The target is apolipoprotein R from Sus scrofa.

Target sequence: GCDNPPVVAHGHHTQIIGLFGMKKDEVVYKCDEGYTLVGEDRLSCRSSRWSPAAPQCKALCPKPQIDRGKLSVDQDEYIESENVIVQCGSGYGLVGPKIITCTEDGTWHPRVPKCEWEYPEDCEQVHEGKKLMQCLPNLEEIKLALELYKLSLETKLLELQIDKEKKAKAKYSI

Starting binder sequence: SLSIEELKRMAEEALRELKRKMLKKLKRLYKNGILTKEQYERMKRRLKRLVSKMLRKIAEAVRAGGKGVRPFLRAMISFFDMMIRLQQ

Structure prediction before any mutation:
Amino acid sequence: GCDNPPVVAHGHHTQIIGLFGMKKDEVVYKCDEGYTLVGEDRLSCRSSRWSPAAPQCKALCPKPQIDRGKLSVDQDEYIESENVIVQCGSGYGLVGPKIITCTEDGTWHPRVPKCEWEYPEDCEQVHEGKKLMQCLPNLEEIKLALELYKLSLETKLLELQIDKEKKAKAKYSI
Amino acid sequence: SLSIEELKRMAEEALRELKRKMLKKLKRLYKNGILTKEQYERMKRRLKRLVSKMLRKIAEAVRAGGKGVRPFLRAMISFFDMMIRLQQ
Repeated sequence: GCDNPPVVAHGHHTQIIGLFGMKKDEVVYKCDEGYTLVGEDRLSCRSSRWSPAAPQCKALCPKPQIDRGKLSVDQDEYIESENVIVQCGSGYGLVGPKIITCTEDGTWHPRVPKCEWEYPEDCEQVHEGKKLMQCLPNLEEIKLALELYKLSLETKLLELQIDKEKKAKAKYSI
Repeated sequence: SLSIEELKRMAEEALRELKRKMLKKLKRLYKNGILTKEQYERMKRRLKRLVSKMLRKIAEAVRAGGKGVRPFLRAMISFFDMMIRLQQ
């Protein structure tokens, strides 16, 4: 017979008993929830030793959510010790680590980064906007111009109403 | 190129021509019964007030001077000319 089956962290085993009063010494391993089995799930007793080597139960990490980000390996779940490289889309800069690793706690180390819109350190558009404002009338002048334009449009619309009425009357005066 | 004083006169002349055309049209709208007497007087007062304020702003801009006076006056001339054409 064999010694007790190897203990697997974050997992458990069930021993399968053989027929006719003698055990076919076999064990089947399952991982606890949140862990995935790596290696062989079935061991047999051969020459008083369990074979092959016991499996491992490794933690799973959920896919990290990174808006405007891309992952080097795109999967729904990741296994403990897996590395993933993060890249941001055009115009976005990475805030945080470029490389993250799935840990045995089911979390990403050092942390899940963000992709943020990248602003220039020296904003040329502020300087160009200031130059353009030197040529524009102030807000009061713009308001006056728009009010005058509105009044001119109202006056033109009323004139067109007269022309419409004159055409309607001329239709009946032959 | 035209002097600032000549650009000022051109802007003032265009604005006064616009005022004249619009007053004539408001009077015609009143005589044709489109505007009530109250509406006609109110629109006339508003037009006169807007024109007076604009003339003061043109004069203030020329008196203050600076790099933006020429493009401001050219913009006003073009704007008033466009509205004159609208009334034709």

All structures and changes in binding described here are computed predictions, not measurements.

## Trial 1: M83V and Q87H

M83V and Q87H, both in the binder's third helix, leave predicted affinity about the same. M83 lies against target L148, Y149 and S152, whereas the shorter valine only grazes the last two. Histidine keeps the hydrogen bond from Q87 to the backbone of target S152 and adds packing against S152, T155 and K156, which may offset the loss. The starting sequence remains the working design.

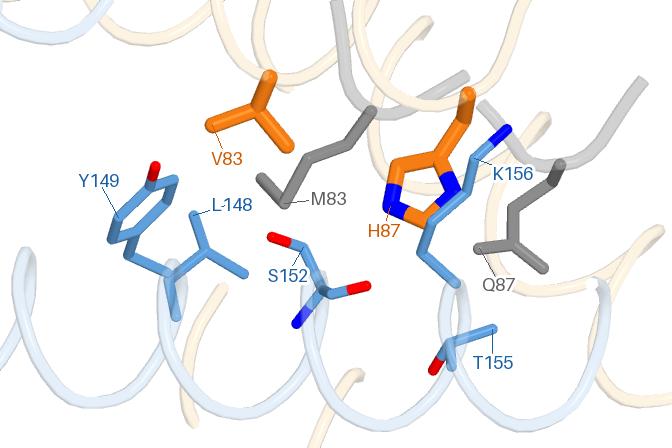
Q87H and M83V near target L148, Y149, S152, T155 and K156, with old side chains gray, new ones orange and target residues blue. Throughout, dashed lines are the polar contacts of just the one model drawn; some don't hold up in repeat predictions, and the text doesn't count them.

## Trial 2: F72N and F79V

With F72N and F79V in helix 3, the binder ranks about the same. Asparagine stays against target P137 and replaces packing on E141 with a hydrogen bond. Valine gives up the contacts of F79 with target A145 and Y149 and meets L132 instead. New contacts may compensate for the missing rings, but neither substitution is kept.

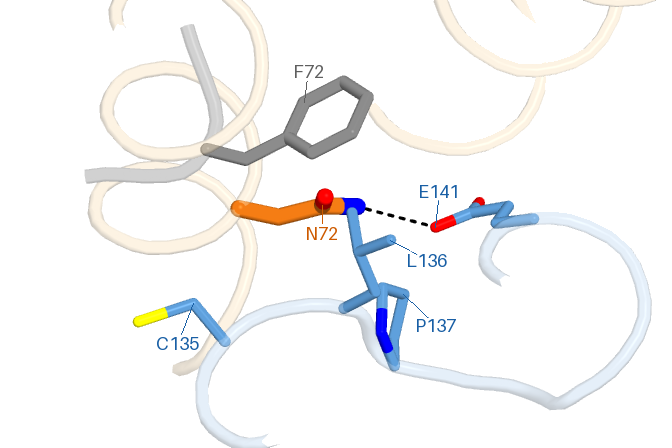
F72N beside target C135, L136, P137 and E141.

## Trial 3: I34L and K53F

I34L, in the loop after helix 1, and K53F, in helix 2, give a poorer predicted binder. In the working design, I34 touches target L158 and I162, and K53 rests on target L144. The variant cannot be placed reliably on the target, so its contacts offer no explanation, and it is discarded.

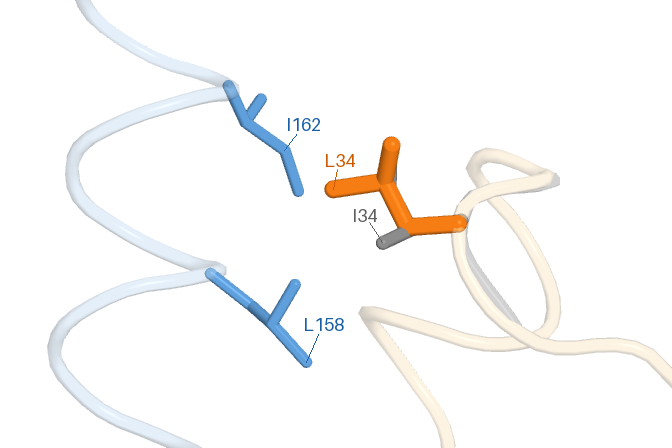
I34L near target L158 and I162, with the old binder overlaid on the new pose.

## Trial 4: K25T and K53Q

Combining K25T in helix 1 with K53Q in helix 2 leaves predicted binding essentially unchanged. Threonine preserves the packing of K25 against target T155 and E159. It loses a salt bridge to E159 but also removes a positive charge near target K156, effects that may cancel. Glutamine contacts target L144 as lysine does. The pair is not adopted.

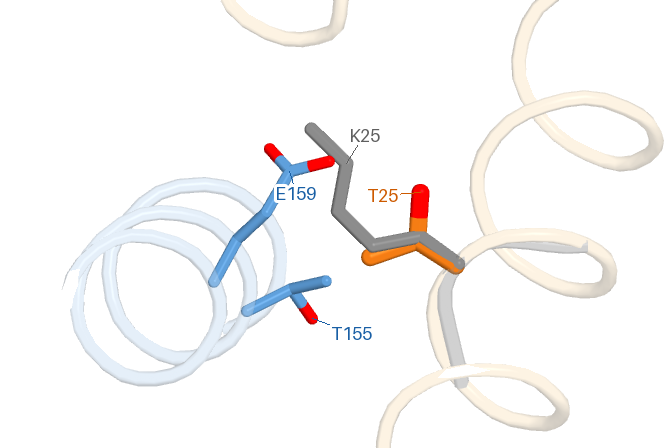
K25T beside target T155 and E159, with the old binder overlaid on the new pose.

## Trial 5: M22V and L50N

The variant carrying M22V in helix 1 and L50N in helix 2 ranks worse and is dropped. M22 normally covers target L151 and S152, while L50 lies against target E147. Shortening one hydrophobic side chain and making the other polar could erode this packing, but the modelled complex is too uncertain to show what happens.

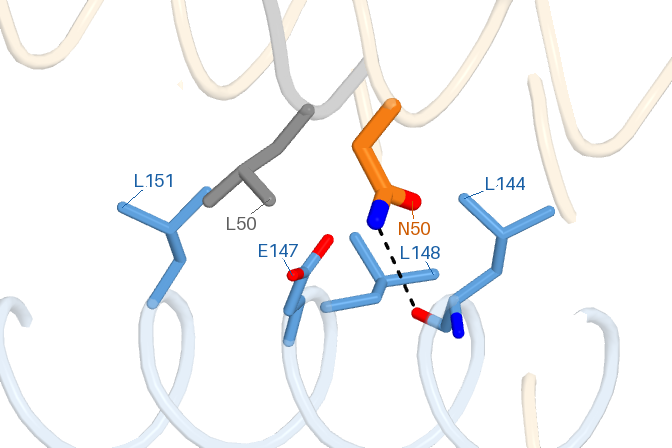
L50N among target L144, E147, L148 and L151.

## Trial 6: F79I and M83F

After F79I and M83F, one turn apart in helix 3, the design is expected to be a weaker binder. The original residues together cover target A145, L148, Y149 and S152. Both replacements are hydrophobic, so shape may be the difficulty, although no dependable arrangement of the complex emerges to confirm this. The working design stands.

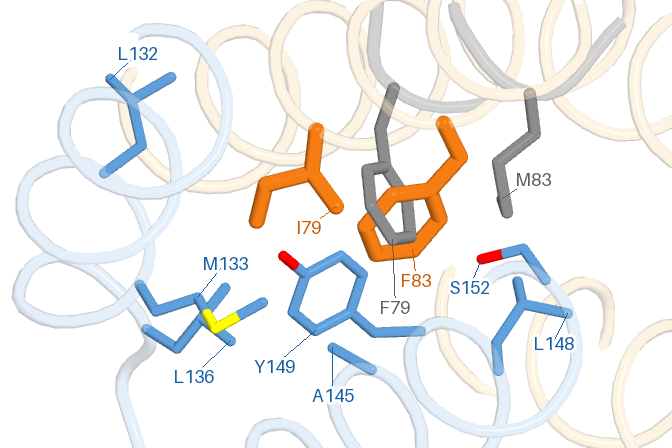
M83F and F79I near target L132, A145, L148, Y149 and S152.

## Trial 7: L26F and L86I

With L26F in helix 1 and L86I in helix 3, predicted affinity is slightly higher. L26 hardly reaches target T155, but the larger phenylalanine sits against both L151 and T155, plausibly covering more nonpolar surface. At position 86, isoleucine retains target L153 and K156, loses S152, and makes a backbone hydrogen bond to K156. Either substitution could supply the small gain, and both enter the working design.

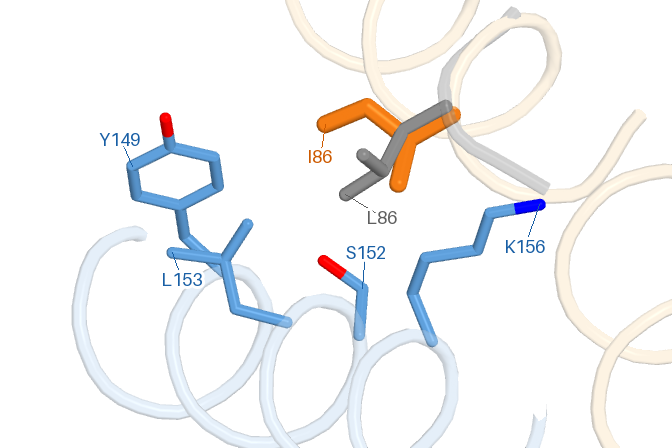
L86I beside target Y149, S152, L153 and K156.

## Trial 8: L29A and K37R

L29A in helix 1 and K37R in helix 2 make a better predicted binder. Alanine keeps the contact of L29 with target L158 but no longer reaches I162. Nearby, binder L35 gains L158, binder I34 moves from I162 to Q161, and binder M22 gains T155. Neither lysine nor arginine at position 37 touches the target consistently. The smaller residue at 29 may let the adjoining loop settle differently, though its effect is not isolated. Both substitutions are carried forward.

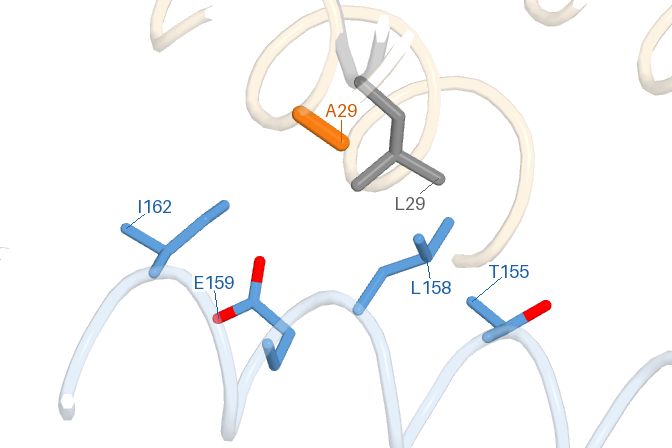
L29A facing target T155, L158, E159 and I162.

## Trial 9: M22Y and N32I

When helix 1 receives M22Y and N32I, predicted binding is weaker. Tyrosine forms a hydrogen bond to target S152 but gives up the contact of methionine with L151. Binder F26 also loses L151, and binder L18 loses target L148. Isoleucine at 32 adds target E165 to the existing contact with I162. The new interactions seem a poor exchange for packing on the two leucines, and the pair is rejected.

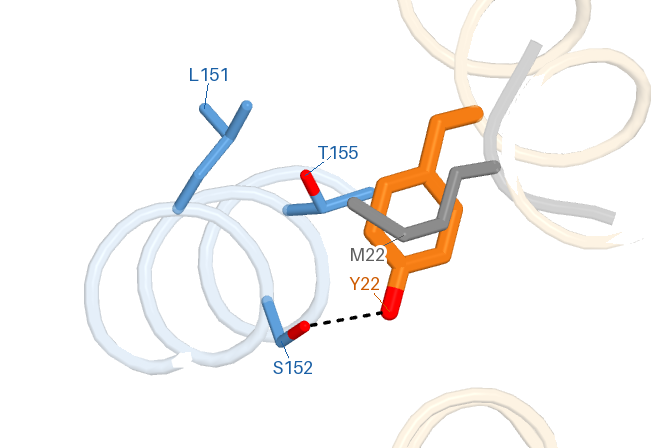
M22Y beside target L151, S152 and T155.

## Trial 10: F26W and A29I

F26W and A29I enlarge two side chains in helix 1, and predicted affinity is lower. Tryptophan keeps target L151 and T155 and hydrogen-bonds to the latter, but lacks the contact that F26 now makes with L158. Isoleucine reaches target I162, as the original leucine does, and binder K25 is again close to the like charge of target K156. The added bulk may undo the arrangement reached in trial 8. Neither substitution is retained.

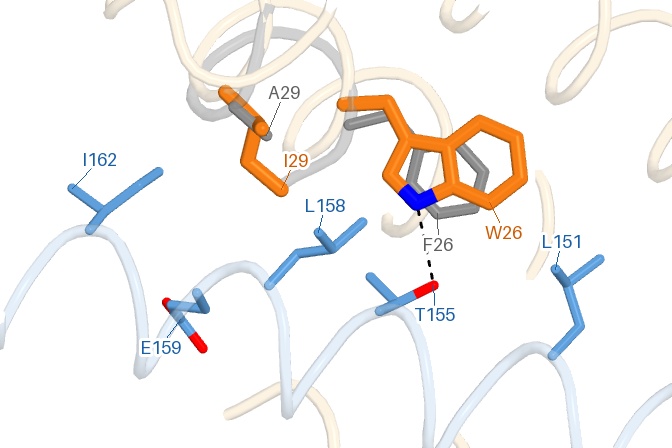
F26W and A29I near target L151, T155, L158, E159 and I162.

## Trial 11: A29L and S78D

With A29L in helix 1 and S78D in helix 3, the design ranks worse. Leucine regains target I162, while binder L35 and M43 lose target L158. Aspartate trades the contact of serine with target E128 for packing on V126 and hydrogen bonds to the backbone of Q125 and V126. Trials 8, 10 and 11 together suggest that position 29 suits a small residue, although each includes a second substitution. The working design keeps A29 and S78.

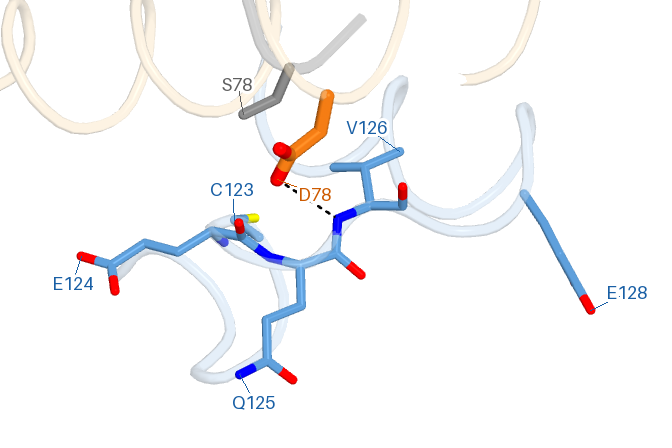
S78D near target C123, E124, Q125, V126 and E128.

## Trial 12: L50R and F80W

L50R in helix 2 and F80W in helix 3 produce a comparable predicted binder. Arginine, with its long aliphatic stem, preserves packing on target L144, E147 and L148 and adds a salt bridge to E147. Tryptophan contacts L148 as phenylalanine does. However, binder L18 and F26 lose target L148 and L151 respectively, perhaps cancelling any benefit. The pair is set aside.

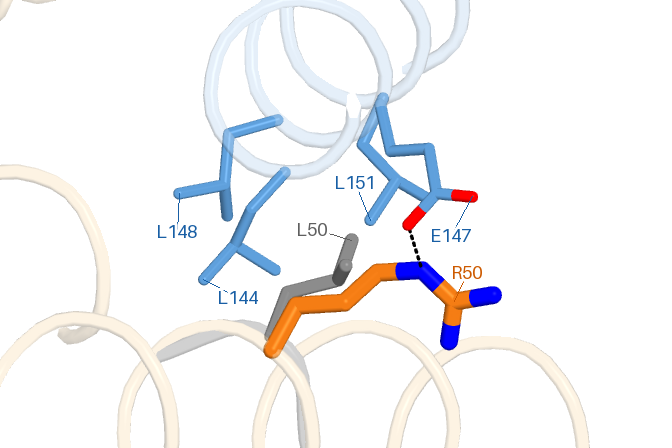
L50R among target L144, E147, L148 and L151, with the old binder overlaid on the new pose.

## Trial 13: M83W and Q88E

Introducing M83W in helix 3 and Q88E at the C-terminus makes little difference to predicted affinity. Tryptophan gains target L132 and A145 and leaves S152, while binder F79 loses A145 and Y149 and binder F80 loses L148. The large ring appears to take over surface that its neighbors already cover. Glutamate at 88 lacks the backbone hydrogen bond to target K156. The working design is unchanged.

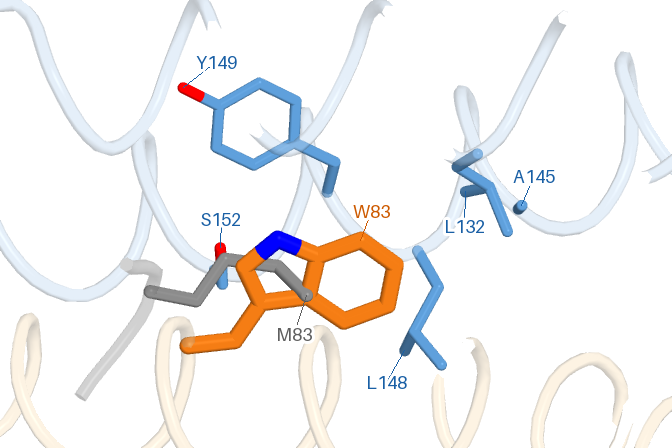
M83W among target L132, A145, L148, Y149 and S152.

## Trial 14: F72E and S78L

F72E and S78L, both in helix 3, rank about level with the working design and are not kept. F72 only brushes target L136, so there may be little to lose there. Glutamate meets target P137 but lies near the negative charge of E141. Leucine at 78 touches target E128, as serine does.

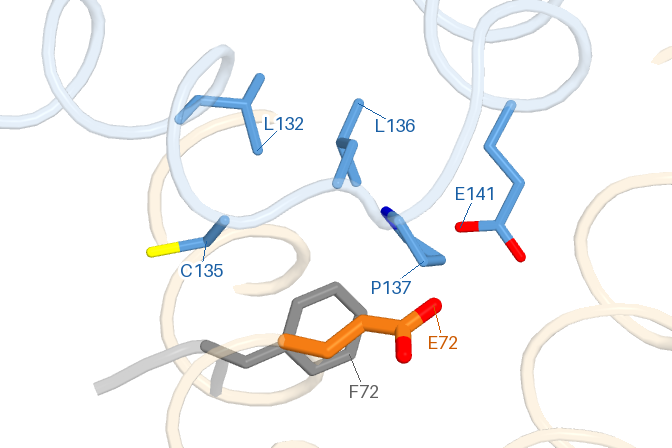
F72E near target L132, C135, L136, P137 and E141.

## Trial 15: K25T and M82F

With K25T in helix 1 and M82F in helix 3, predicted binding is stronger. Threonine maintains packing on target T155 and E159 and adds a hydrogen bond to E159. Phenylalanine keeps the contacts of methionine with target Q125 and Y149 and extends to the nonpolar V126.

K25T also appears in the neutral pair of trial 4, which might point to M82F as the cause. However, the background has changed: K25 no longer has a salt bridge to lose, and the hydrogen bond is new. Either substitution may contribute, and both are kept.

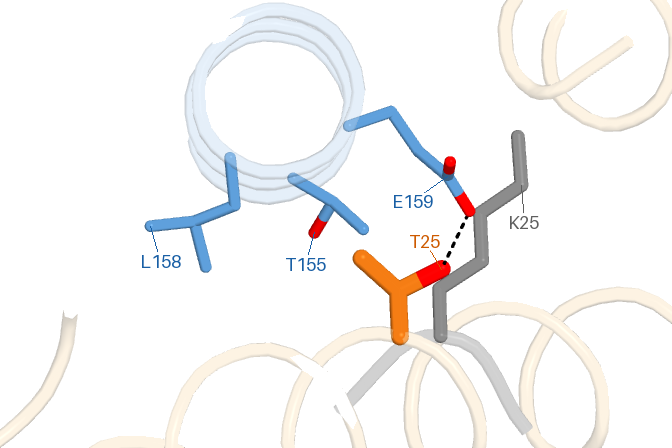
K25T beside target T155, L158 and E159.

## The resulting design

The best design is that of trial 15, carrying K25T, L26F, L29A, K37R, M82F and L86I. It ranks far better than the start, and its interface is predicted with moderate confidence.

Final binder sequence: SLSIEELKRMAEEALRELKRKMLKTFKRAYKNGILTREQYERMKRRLKRLVSKMLRKIAEAVRAGGKGVRPFLRAMISFFDFMIRIQQ

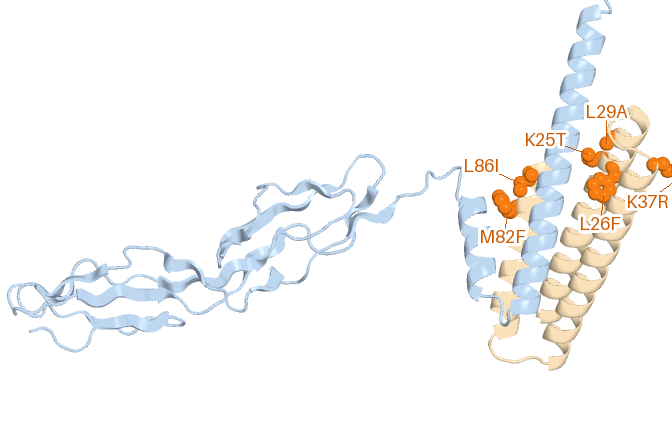
The whole final complex, with the target pale blue, the binder pale orange and side chains that differ from the start as orange spheres.

The predictions favor hydrophobic coverage of the target helix that bears L144, L148, L151, L158 and I162. Binder M22, F26 and L47 gather around L151, while L18, L50, F80 and M83 cover L148. Binder F79 and F82 extend the contact over target Y149 toward L132 and V126, and I86 meets L153. Polar side chains complement this packing: binder T25 and R28 engage target E159, R46 pairs with E154, and Q87 bonds to the backbone of S152.

Because the substitutions come in pairs, preferences at single positions remain inferences. The favored pattern is methionine at 22, a small hydrogen-bonding residue at 25, phenylalanine at 26 and 82, alanine at 29 and a side chain with substantial aliphatic length at 50, while position 72 tolerates polar residues. The predictions argue against bulk at 29, and against larger rings or extra polar bonds that cost existing packing on target L148, L151 or L158.